# Antibody recognition of a Glycomyces HPr family phosphocarrier protein

The site on this HPr family phosphocarrier protein from Glycomyces mixes exposed hydrophobic side chains with acidic and basic ones. An antibody Fv must cover the nonpolar patches while finding partners for the charges and backbone groups it shields from water. All structures and binding effects here are model predictions, and experiments might show otherwise.

Target sequence: MAERRVKVTTEVGIQARPATVFVETAAQSAGEVFIAKTDGERHDAKSILQVLVLDVRPGDEIVLTGDDEDVLDRLAALVSASGTTGEHAGAEDGRDFADIDER

Starting design: VH: EVQLVESGGALVQPGRSLRLSCAASGFTFSLSDMHWVRQAPGKGLEWVSGIYIINGRTGYADSVKGRFTISRDNAKNSLYLQVNSLRAEDTALYYCVKGGDFIGDDGNSQYESGYWGQGTLVTVSS VL: DIVMTQFPLSLPVTPGEPASISCRSSQSLLLGNIANFLDWYLQKPGQSPQLLIYLDSNRASGVPDRFSGSGSGTDFTLKISRVEAEDVGVYYCMQDLGETTFGQGTRLEIK

Folding the sequences together gives this model.
Amino acid sequence: MAERRVKVTTEVGIQARPATVFVETAAQSAGEVFIAKTDGERHDAKSILQVLVLDVRPGDEIVLTGDDEDVLDRLAALVSASGTTGEHAGAEDGRDFADIDER
Amino acid sequence: EVQLVESGGALVQPGRSLRLSCAASGFTFSLSDMHWVRQAPGKGLEWVSGIYIINGRTGYADSVKGRFTISRDNAKNSLYLQVNSLRAEDTALYYCVKGGDFIGDDGNSQYESGYWGQGTLVTVSS
Amino acid sequence: DIVMTQFPLSLPVTPGEPASISCRSSQSLLLGNIANFLDWYLQKPGQSPQLLIYLDSNRASGVPDRFSGSGSGTDFTLKISRVEAEDVGVYYCMQDLGETTFGQGTRLEIK
Repeated sequence: MAERRVKVTTEVGIQARPATVFVETAAQSAGEVFIAKTDGERHDAKSILQVLVLDVRPGDEIVLTGDDEDVLDRLAALVSASGTTGEHAGAEDGRDFADIDER
Repeated sequence: EVQLVESGGALVQPGRSLRLSCAASGFTFSLSDMHWVRQAPGKGLEWVSGIYIINGRTGYADSVKGRFTISRDNAKNSLYLQVNSLRAEDTALYYCVKGGDFIGDDGNSQYESGYWGQGTLVTVSS
Repeated sequence: DIVMTQFPLSLPVTPGEPASISCRSSQSLLLGNIANFLDWYLQKPGQSPQLLIYLDSNRASGVPDRFSGSGSGTDFTLKISRVEAEDVGVYYCMQDLGETTFGQGTRLEIK
């Protein structure tokens, strides 16, 4: 099984709606996918209830484990701001909001 | 079928308090994020407060922080909003809103937010 | 807070014609390159808001397929391919990536 250690950096962390997107992404793996806080017990990343009771917050470090490395990378991106680099998000944010407001 | 029924709205003087209630049915209440959203007469929608299933986390709009308290009673399938130190700008129709539903690992295909009650009217007038 | 800005604020349309409503967020609503946390609501006259579109592009149950949503992280569009009389009301975009916020609303009216 491959492993990813990820610092949670989003303000929201894994919460209700983000947790559903996380679990649905994990379910795309044919094999098992696990999530844990550092030094914590593993939880089934495909189980919405197990993900929610883990109570992941910004600043926590988590460990993702599974056989599908592409799924693990996508899961890491869901909890980390690094998945939304300023390069990509900056181009979208660079559009002129003032045109909308001035109408 | 999801049903949300608000109550407790009234005509009150500034500085008074009310307790708004929302009776919920048709879903597993304890596994849903719940919100209060208000709408002043002729105005748009304003999120007021939310209560999440993760560790009972709560959130409040800046306009109500320190005056309003959201709570839930999972045994009674009920959501509450204690609204203290009411001001004229709190005059609004207050909606109970069901957030996301987390039942089932089978990819519950109907997971979506967006069920609203009919609202309860709070009028703050001298 | 994530600011949601709608355009236009008032949208008179002729029945049978298409309509387009824009929403722009002050921050990207795209989480992990997977999902945009943007919903669209319609509030018909005298009614509670009803969900039309969730997570950018998914139609809620019972919503006609003339409604469609699309977006690119900060720029979102709701389209109505052929406006009908029952589509009159105020349309709101909403984000819940952070603490929930709404756009100002777009009032769609038949002219």

Numbering is sequential along each chain and follows no antibody scheme. Binder residues are labelled VH or VL; unlabelled residues belong to the target.

## The VL loops and VH CDR3

Trial 1 substitutes L to I at VL position 30, which has no lasting contact, and L to V at VL position 55, which rests against R17. If these go ahead, the starting design is predicted to remain the better binder. No reliable pose emerges, although the shorter valine may fall short of R17.

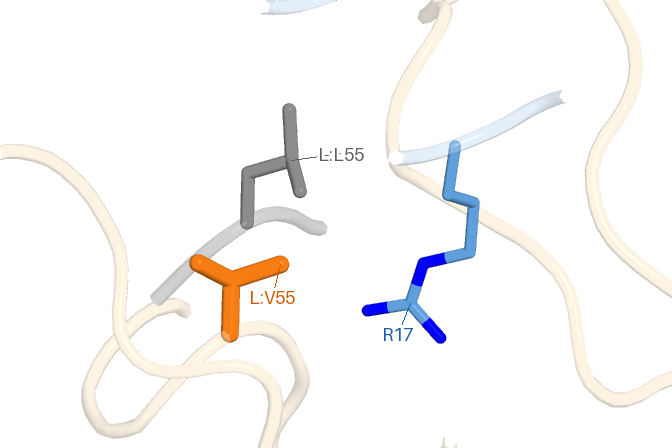
L to V at VL position 55 beside R17, with the old side chain gray, the new one orange and target residues blue. Throughout, dashed lines are the polar contacts of just the one model drawn; the discussion ignores those that don't recur across predictions.

Trial 2 combines Y to L at VH position 111, which contacts R17, with G to L at VL position 32, which grazes A77 and L78. The binder bearing both is predicted to underperform the starting design. Its placement is uncertain; either a lost aromatic face or crowding where glycine stood could be responsible.

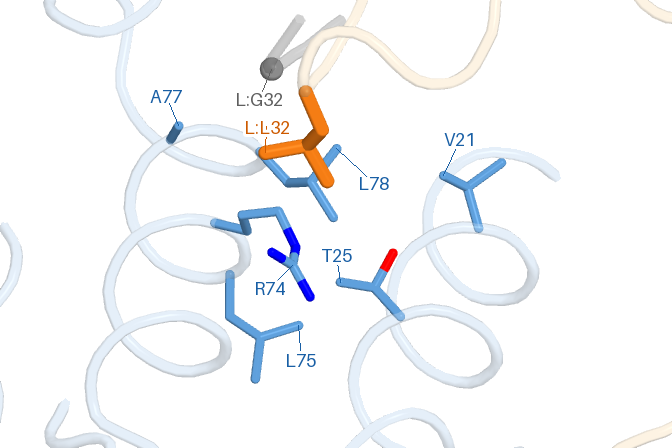
G to L at VL position 32, overlaid on the earlier pose near A77 and L78.

Trial 3 makes L to F at VL position 31, which touches P18 and L78, and I to G at VL position 34, which touches R74 and L78. Following these substitutions, the modelled complex is less stable. Its geometry is unresolved, but redistributing bulk may spoil the fit around L78.

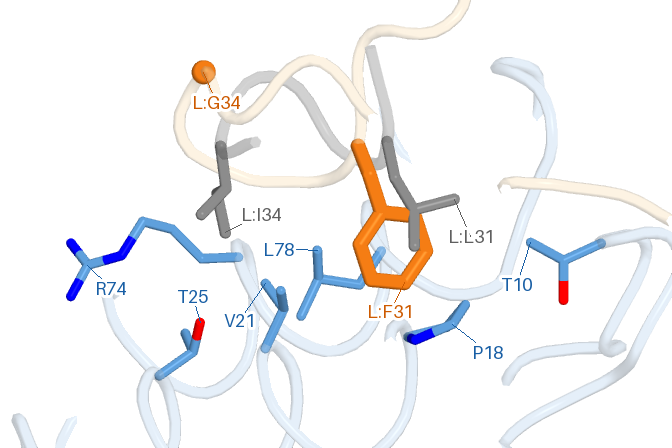
L to F at VL position 31 and I to G at VL position 34, with P18, R74 and L78.

Trial 4 pairs D to E at VH position 105 with S to Q at VH position 113. The aspartate touches S47 and hydrogen-bonds to the I48 backbone, while the serine has no regular partner. Once both are introduced, predicted binding is neither tighter nor weaker, and neither is kept. In a shifted pose, the glutamate meets L49 and the glutamine hydrogen-bonds to R17, perhaps offsetting the lost backbone bond.

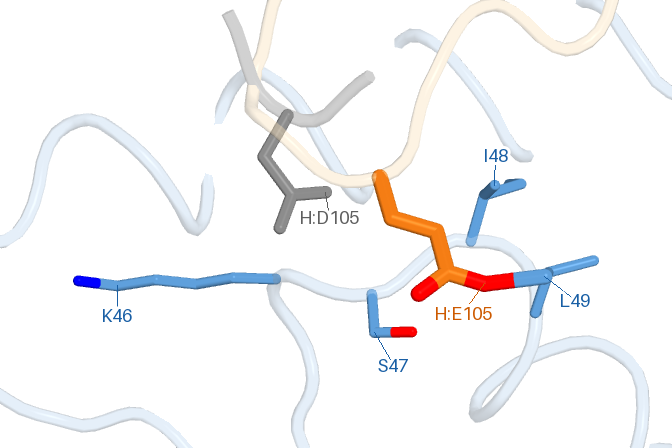
D to E at VH position 105, with S47, I48 and L49.

Trial 5 makes D to A at VL position 39, a salt-bridge partner of R17, and L to Y at VL position 97, which brushes V12. If these go ahead, the starting design is expected to bind better. New contacts cannot be assigned, but alanine cannot balance the arginine's charge, which is a plausible cost.

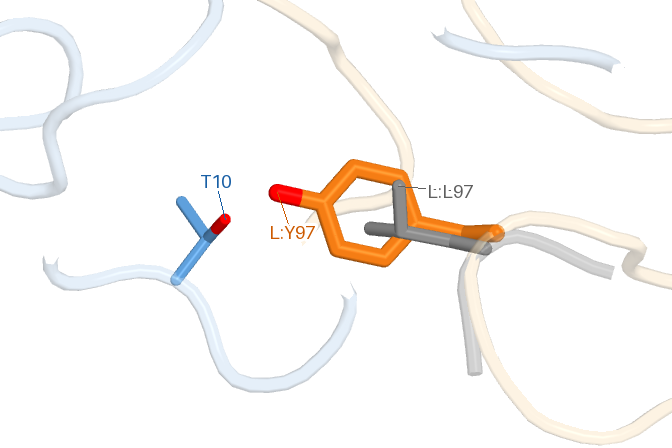
L to Y at VL position 97, overlaid on the earlier pose near T10.

Trial 6 substitutes F to Y at VH position 102, whose ring lies against A16, T20, I48 and L52. The binder bearing tyrosine is predicted to perform like the starting design, which is retained. The pose moves and the ring keeps all these partners except T20, suggesting that the patch accepts either aromatic residue.

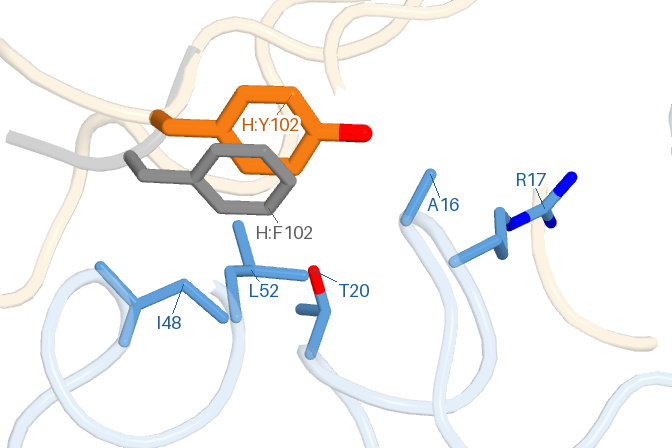
F to Y at VH position 102, with A16, T20, I48 and L52.

Trial 7 makes D to E at VH position 105 alone, replacing the partner of S47 and the I48 backbone. Following this substitution, the computed complex is less stable. No dependable pose results. The extra methylene may misplace the carboxylate, a cost that VH Q113 possibly masks in trial 4.

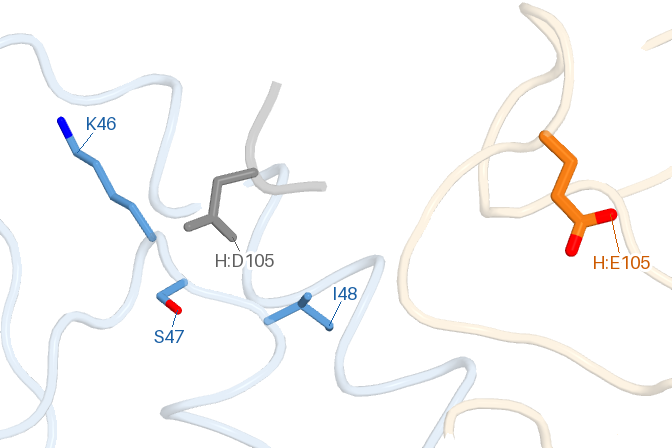
D to E at VH position 105, overlaid on the earlier pose near K46, S47 and I48.

Trial 8 joins S to N at VL position 28, normally clear of the target, with D to K at VL position 39, which pairs with R17. Once these are introduced, the Fv is predicted to become a far weaker binder. Its position is undefined, but lysine would be expected to repel R17, consistent with a larger loss than in the alanine-containing variant.

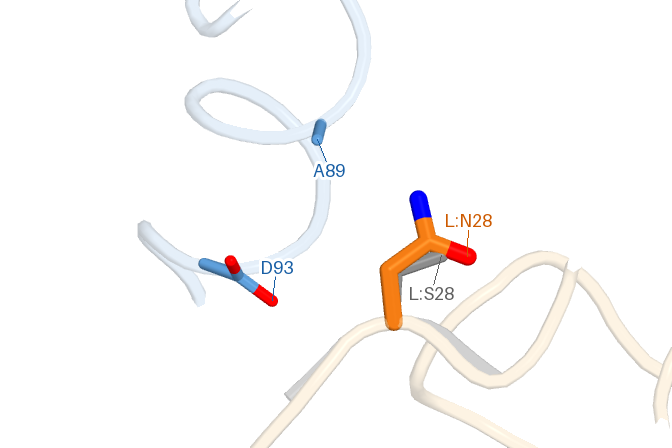
S to N at VL position 28, overlaid on the earlier pose near target A89 and D93.

Trial 9 substitutes G to K at VL position 98, which has no persistent contact. If this goes ahead, the starting design is roughly matched in predicted binding, so glycine stays. The pose shifts and VH Y52 reaches Q15, but the lysine finds no partner, which may explain its neutrality.

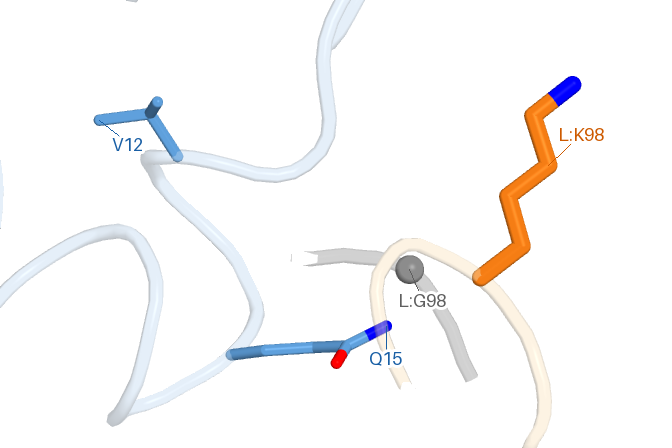
G to K at VL position 98, with V12 and Q15.

Trial 10 makes L to E at VL position 30, outside the contact surface, and Y to W at VL position 54, a framework site that skims R17. The binder bearing both is expected to underperform the starting design. Without a trustworthy pose, the contacts offer no explanation.

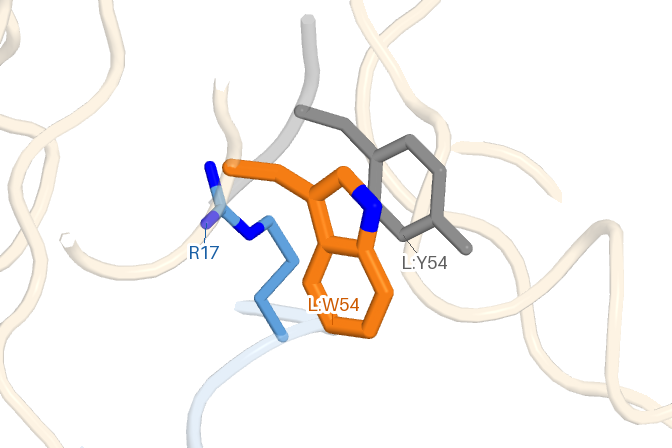
Y to W at VL position 54, with R17.

Trial 11 combines F to Y at VH position 102, on the A16, T20, I48 and L52 patch, with Q to Y at VL position 27, which lacks a steady partner. Following these substitutions, the modelled complex is more stable, and both are carried forward. In a shifted pose, VH Y102 hydrogen-bonds to the A16 backbone. VL Y27 lies along S82, G83 and T84 and bonds to the S82 backbone. Since the VH substitution alone is neutral, the gain probably requires VL Y27, by itself or together with VH Y102.

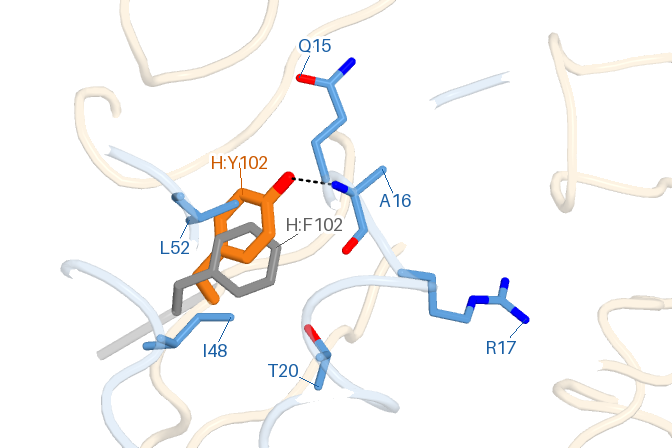
F to Y at VH position 102, with Q15, A16, I48 and L52.

## VH CDR2 and the CDR3 loops

Trial 12 substitutes N to Y at VH position 108, which makes no sustained contact. Once tyrosine is introduced, predicted binding is weaker than for the best design so far. The ring reaches T20, but the pose moves, separating VH Y102 and VH Y111 from A16, and VH S109 from I48. The added bulk seems to displace more useful packing than it supplies.

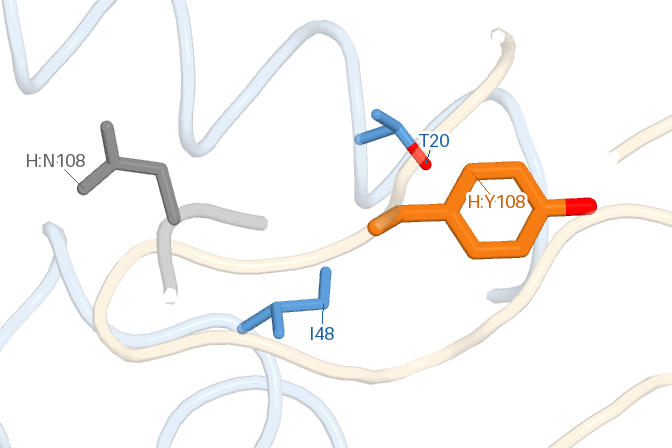
N to Y at VH position 108 near T20 and I48, with the old binder overlaid on the new pose.

Trial 13 makes R to N at VH position 57 and L to W at VL position 97. The arginine, although close to target R57, now forms a salt bridge with D55 and hydrogen-bonds to the V12 and V56 backbones. The leucine lightly touches V12 and P18. If both go ahead, the best design so far is predicted to remain much the better binder. The variant cannot be placed reliably. Asparagine probably lacks the reach and charge to sustain that network, and tryptophan may add crowding.

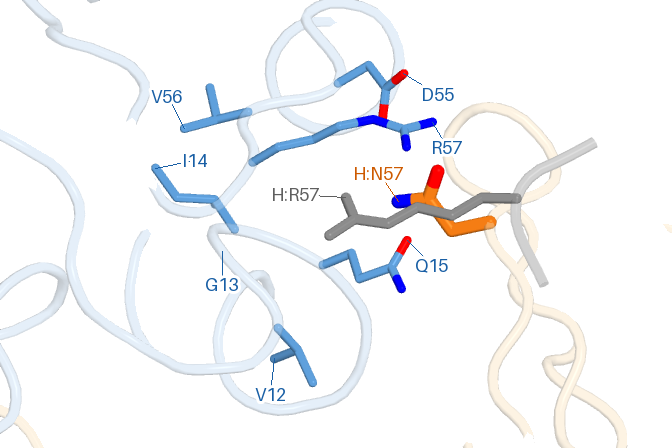
R to N at VH position 57, overlaid on the earlier pose near target V12, D55, V56 and R57.

Trial 14 substitutes S to R at VH position 109, which sits against I48. The binder bearing arginine is predicted to underperform the best design so far. It contacts T20 and forms a salt bridge with E24, but the pose shifts and VH Y111 leaves A16 and T20. The ion pair apparently fails to repay the disturbed packing.

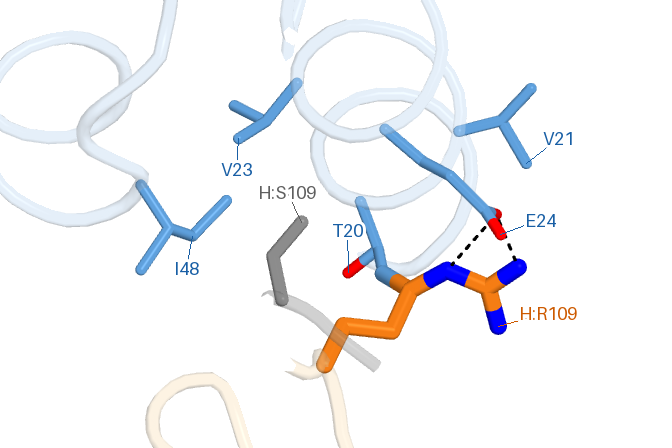
S to R at VH position 109, with T20, E24 and I48.

## Contacts around target L78, E11 and L52

Trial 15 substitutes L to P at VL position 31, which contacts L78. Following this substitution, the computed complex is more stable, and proline is kept. It touches both L78 and A81, while VL F37 gains L78 and VL D96 regains its packing against R17, although some contacts with I48 and V21 lapse. The compact, rigid proline may seat the loop more closely against the helix.

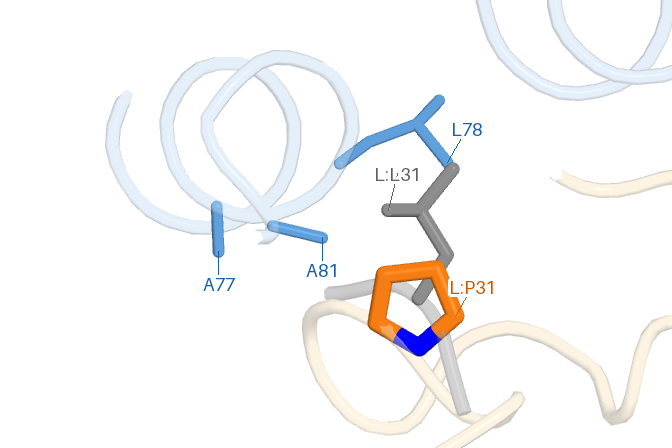
L to P at VL position 31 near L78 and A81, with the old binder overlaid on the new pose.

Trial 16 pairs E to Y at VH position 112, which has no stable contact, with E to F at VL position 99, which makes a backbone hydrogen bond to E11 but brings a like charge near it. Once both are introduced, the Fv is predicted to become a tighter binder, and both are retained. VL F99 keeps the bond and covers E11 and V12. VH Y112 stays unengaged, although neighbouring VH Y111 gains a backbone hydrogen bond to R17. Replacing repulsion with packing is a likely benefit, but neither substitution is tested alone.

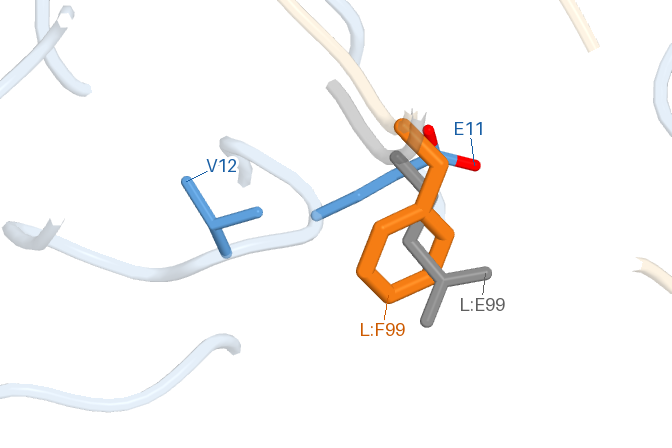
E to F at VL position 99, with E11 and V12.

Trial 17 makes D to E at VH position 105, now without a steady contact, and P to L at VL position 31, which touches L78 and A81. If these go ahead, the best design so far is expected to bind far better than the variant. Leucine keeps both partners and glutamate finds none, but the pose moves, VL F37 leaves L78, and VH Y111 loses its bond to R17. Each residue is also disfavoured in a single-substitution comparison, so both may contribute, perhaps through loop shape.

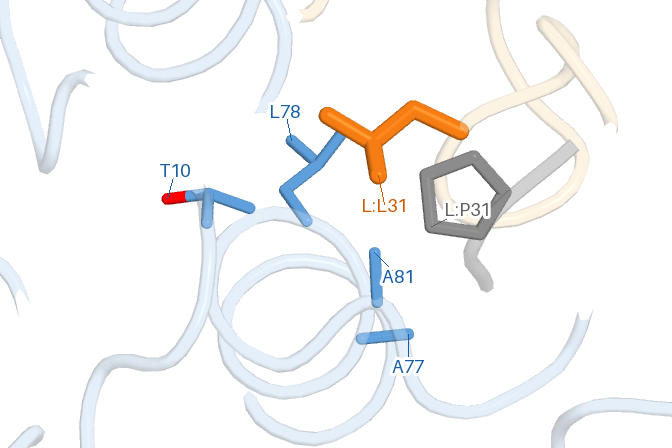
P to L at VL position 31, with A77, L78 and A81.

Trial 18 combines I to P at VH position 54, which touches L52, V53 and D55, with Y to F at VH position 102, which hydrogen-bonds to the A16 backbone. The binder bearing both is predicted to underperform the best design so far. Proline retains only L52, phenylalanine keeps the ring's packing without the bond, and the VH Y111 bond to R17 disappears. Any of these losses could matter.

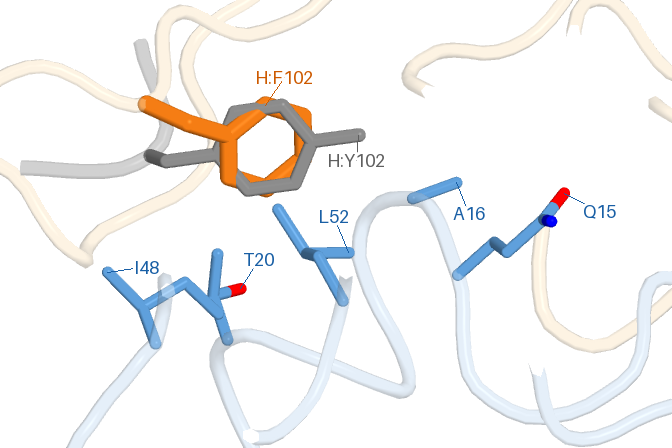
Y to F at VH position 102, with A16, T20, I48 and L52.

## The whole interface

The best design overall comes from trial 16 and is predicted to bind far better than the start, with a confidently modelled interface. It carries F to Y at VH position 102, E to Y at VH position 112, Q to Y at VL position 27, L to P at VL position 31 and E to F at VL position 99.

Final design: VH: EVQLVESGGALVQPGRSLRLSCAASGFTFSLSDMHWVRQAPGKGLEWVSGIYIINGRTGYADSVKGRFTISRDNAKNSLYLQVNSLRAEDTALYYCVKGGDYIGDDGNSQYYSGYWGQGTLVTVSS VL: DIVMTQFPLSLPVTPGEPASISCRSSYSLLPGNIANFLDWYLQKPGQSPQLLIYLDSNRASGVPDRFSGSGSGTDFTLKISRVEAEDVGVYYCMQDLGFTTFGQGTRLEIK

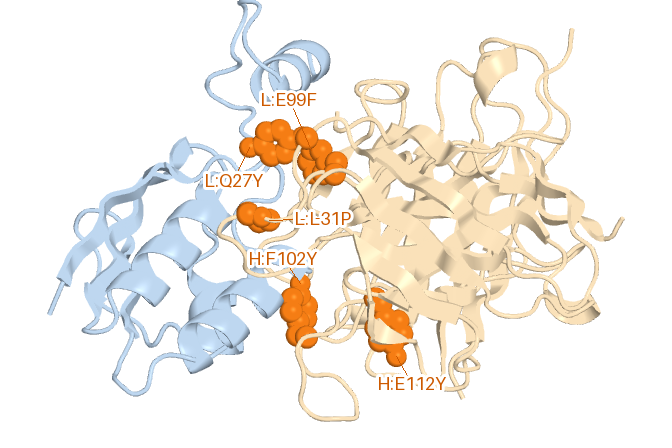
The final complex, with the target pale blue, the binder pale orange and side chains that differ from the start as orange spheres.

The predictions favour enclosing R17 with carboxylates at VL positions 39 and 96, supported by packing from VL F37, VL L55 and VH Y111. They favour an aromatic ring at VH position 102 against A16, T20, I48 and L52, where tyrosine can also bond to the backbone. Around D55, the preferred design uses a branched hydrophobic side chain at VH position 54, an amide at VH position 55 and arginine at VH position 57. Proline at VL position 31 and isoleucine at VL position 34 cover L78, while aromatics at VL positions 27 and 99 reach the S82 and E11 loops.

The predictions disfavour variants that remove or reverse the charges facing R17 and D55, or that put bulky side chains at VH positions 108 and 109. Glutamate at VH position 105 brings no predicted benefit, and an acid beside E11 is probably best avoided. New contacts appear most useful when they preserve the aromatic packing around A16 and R17.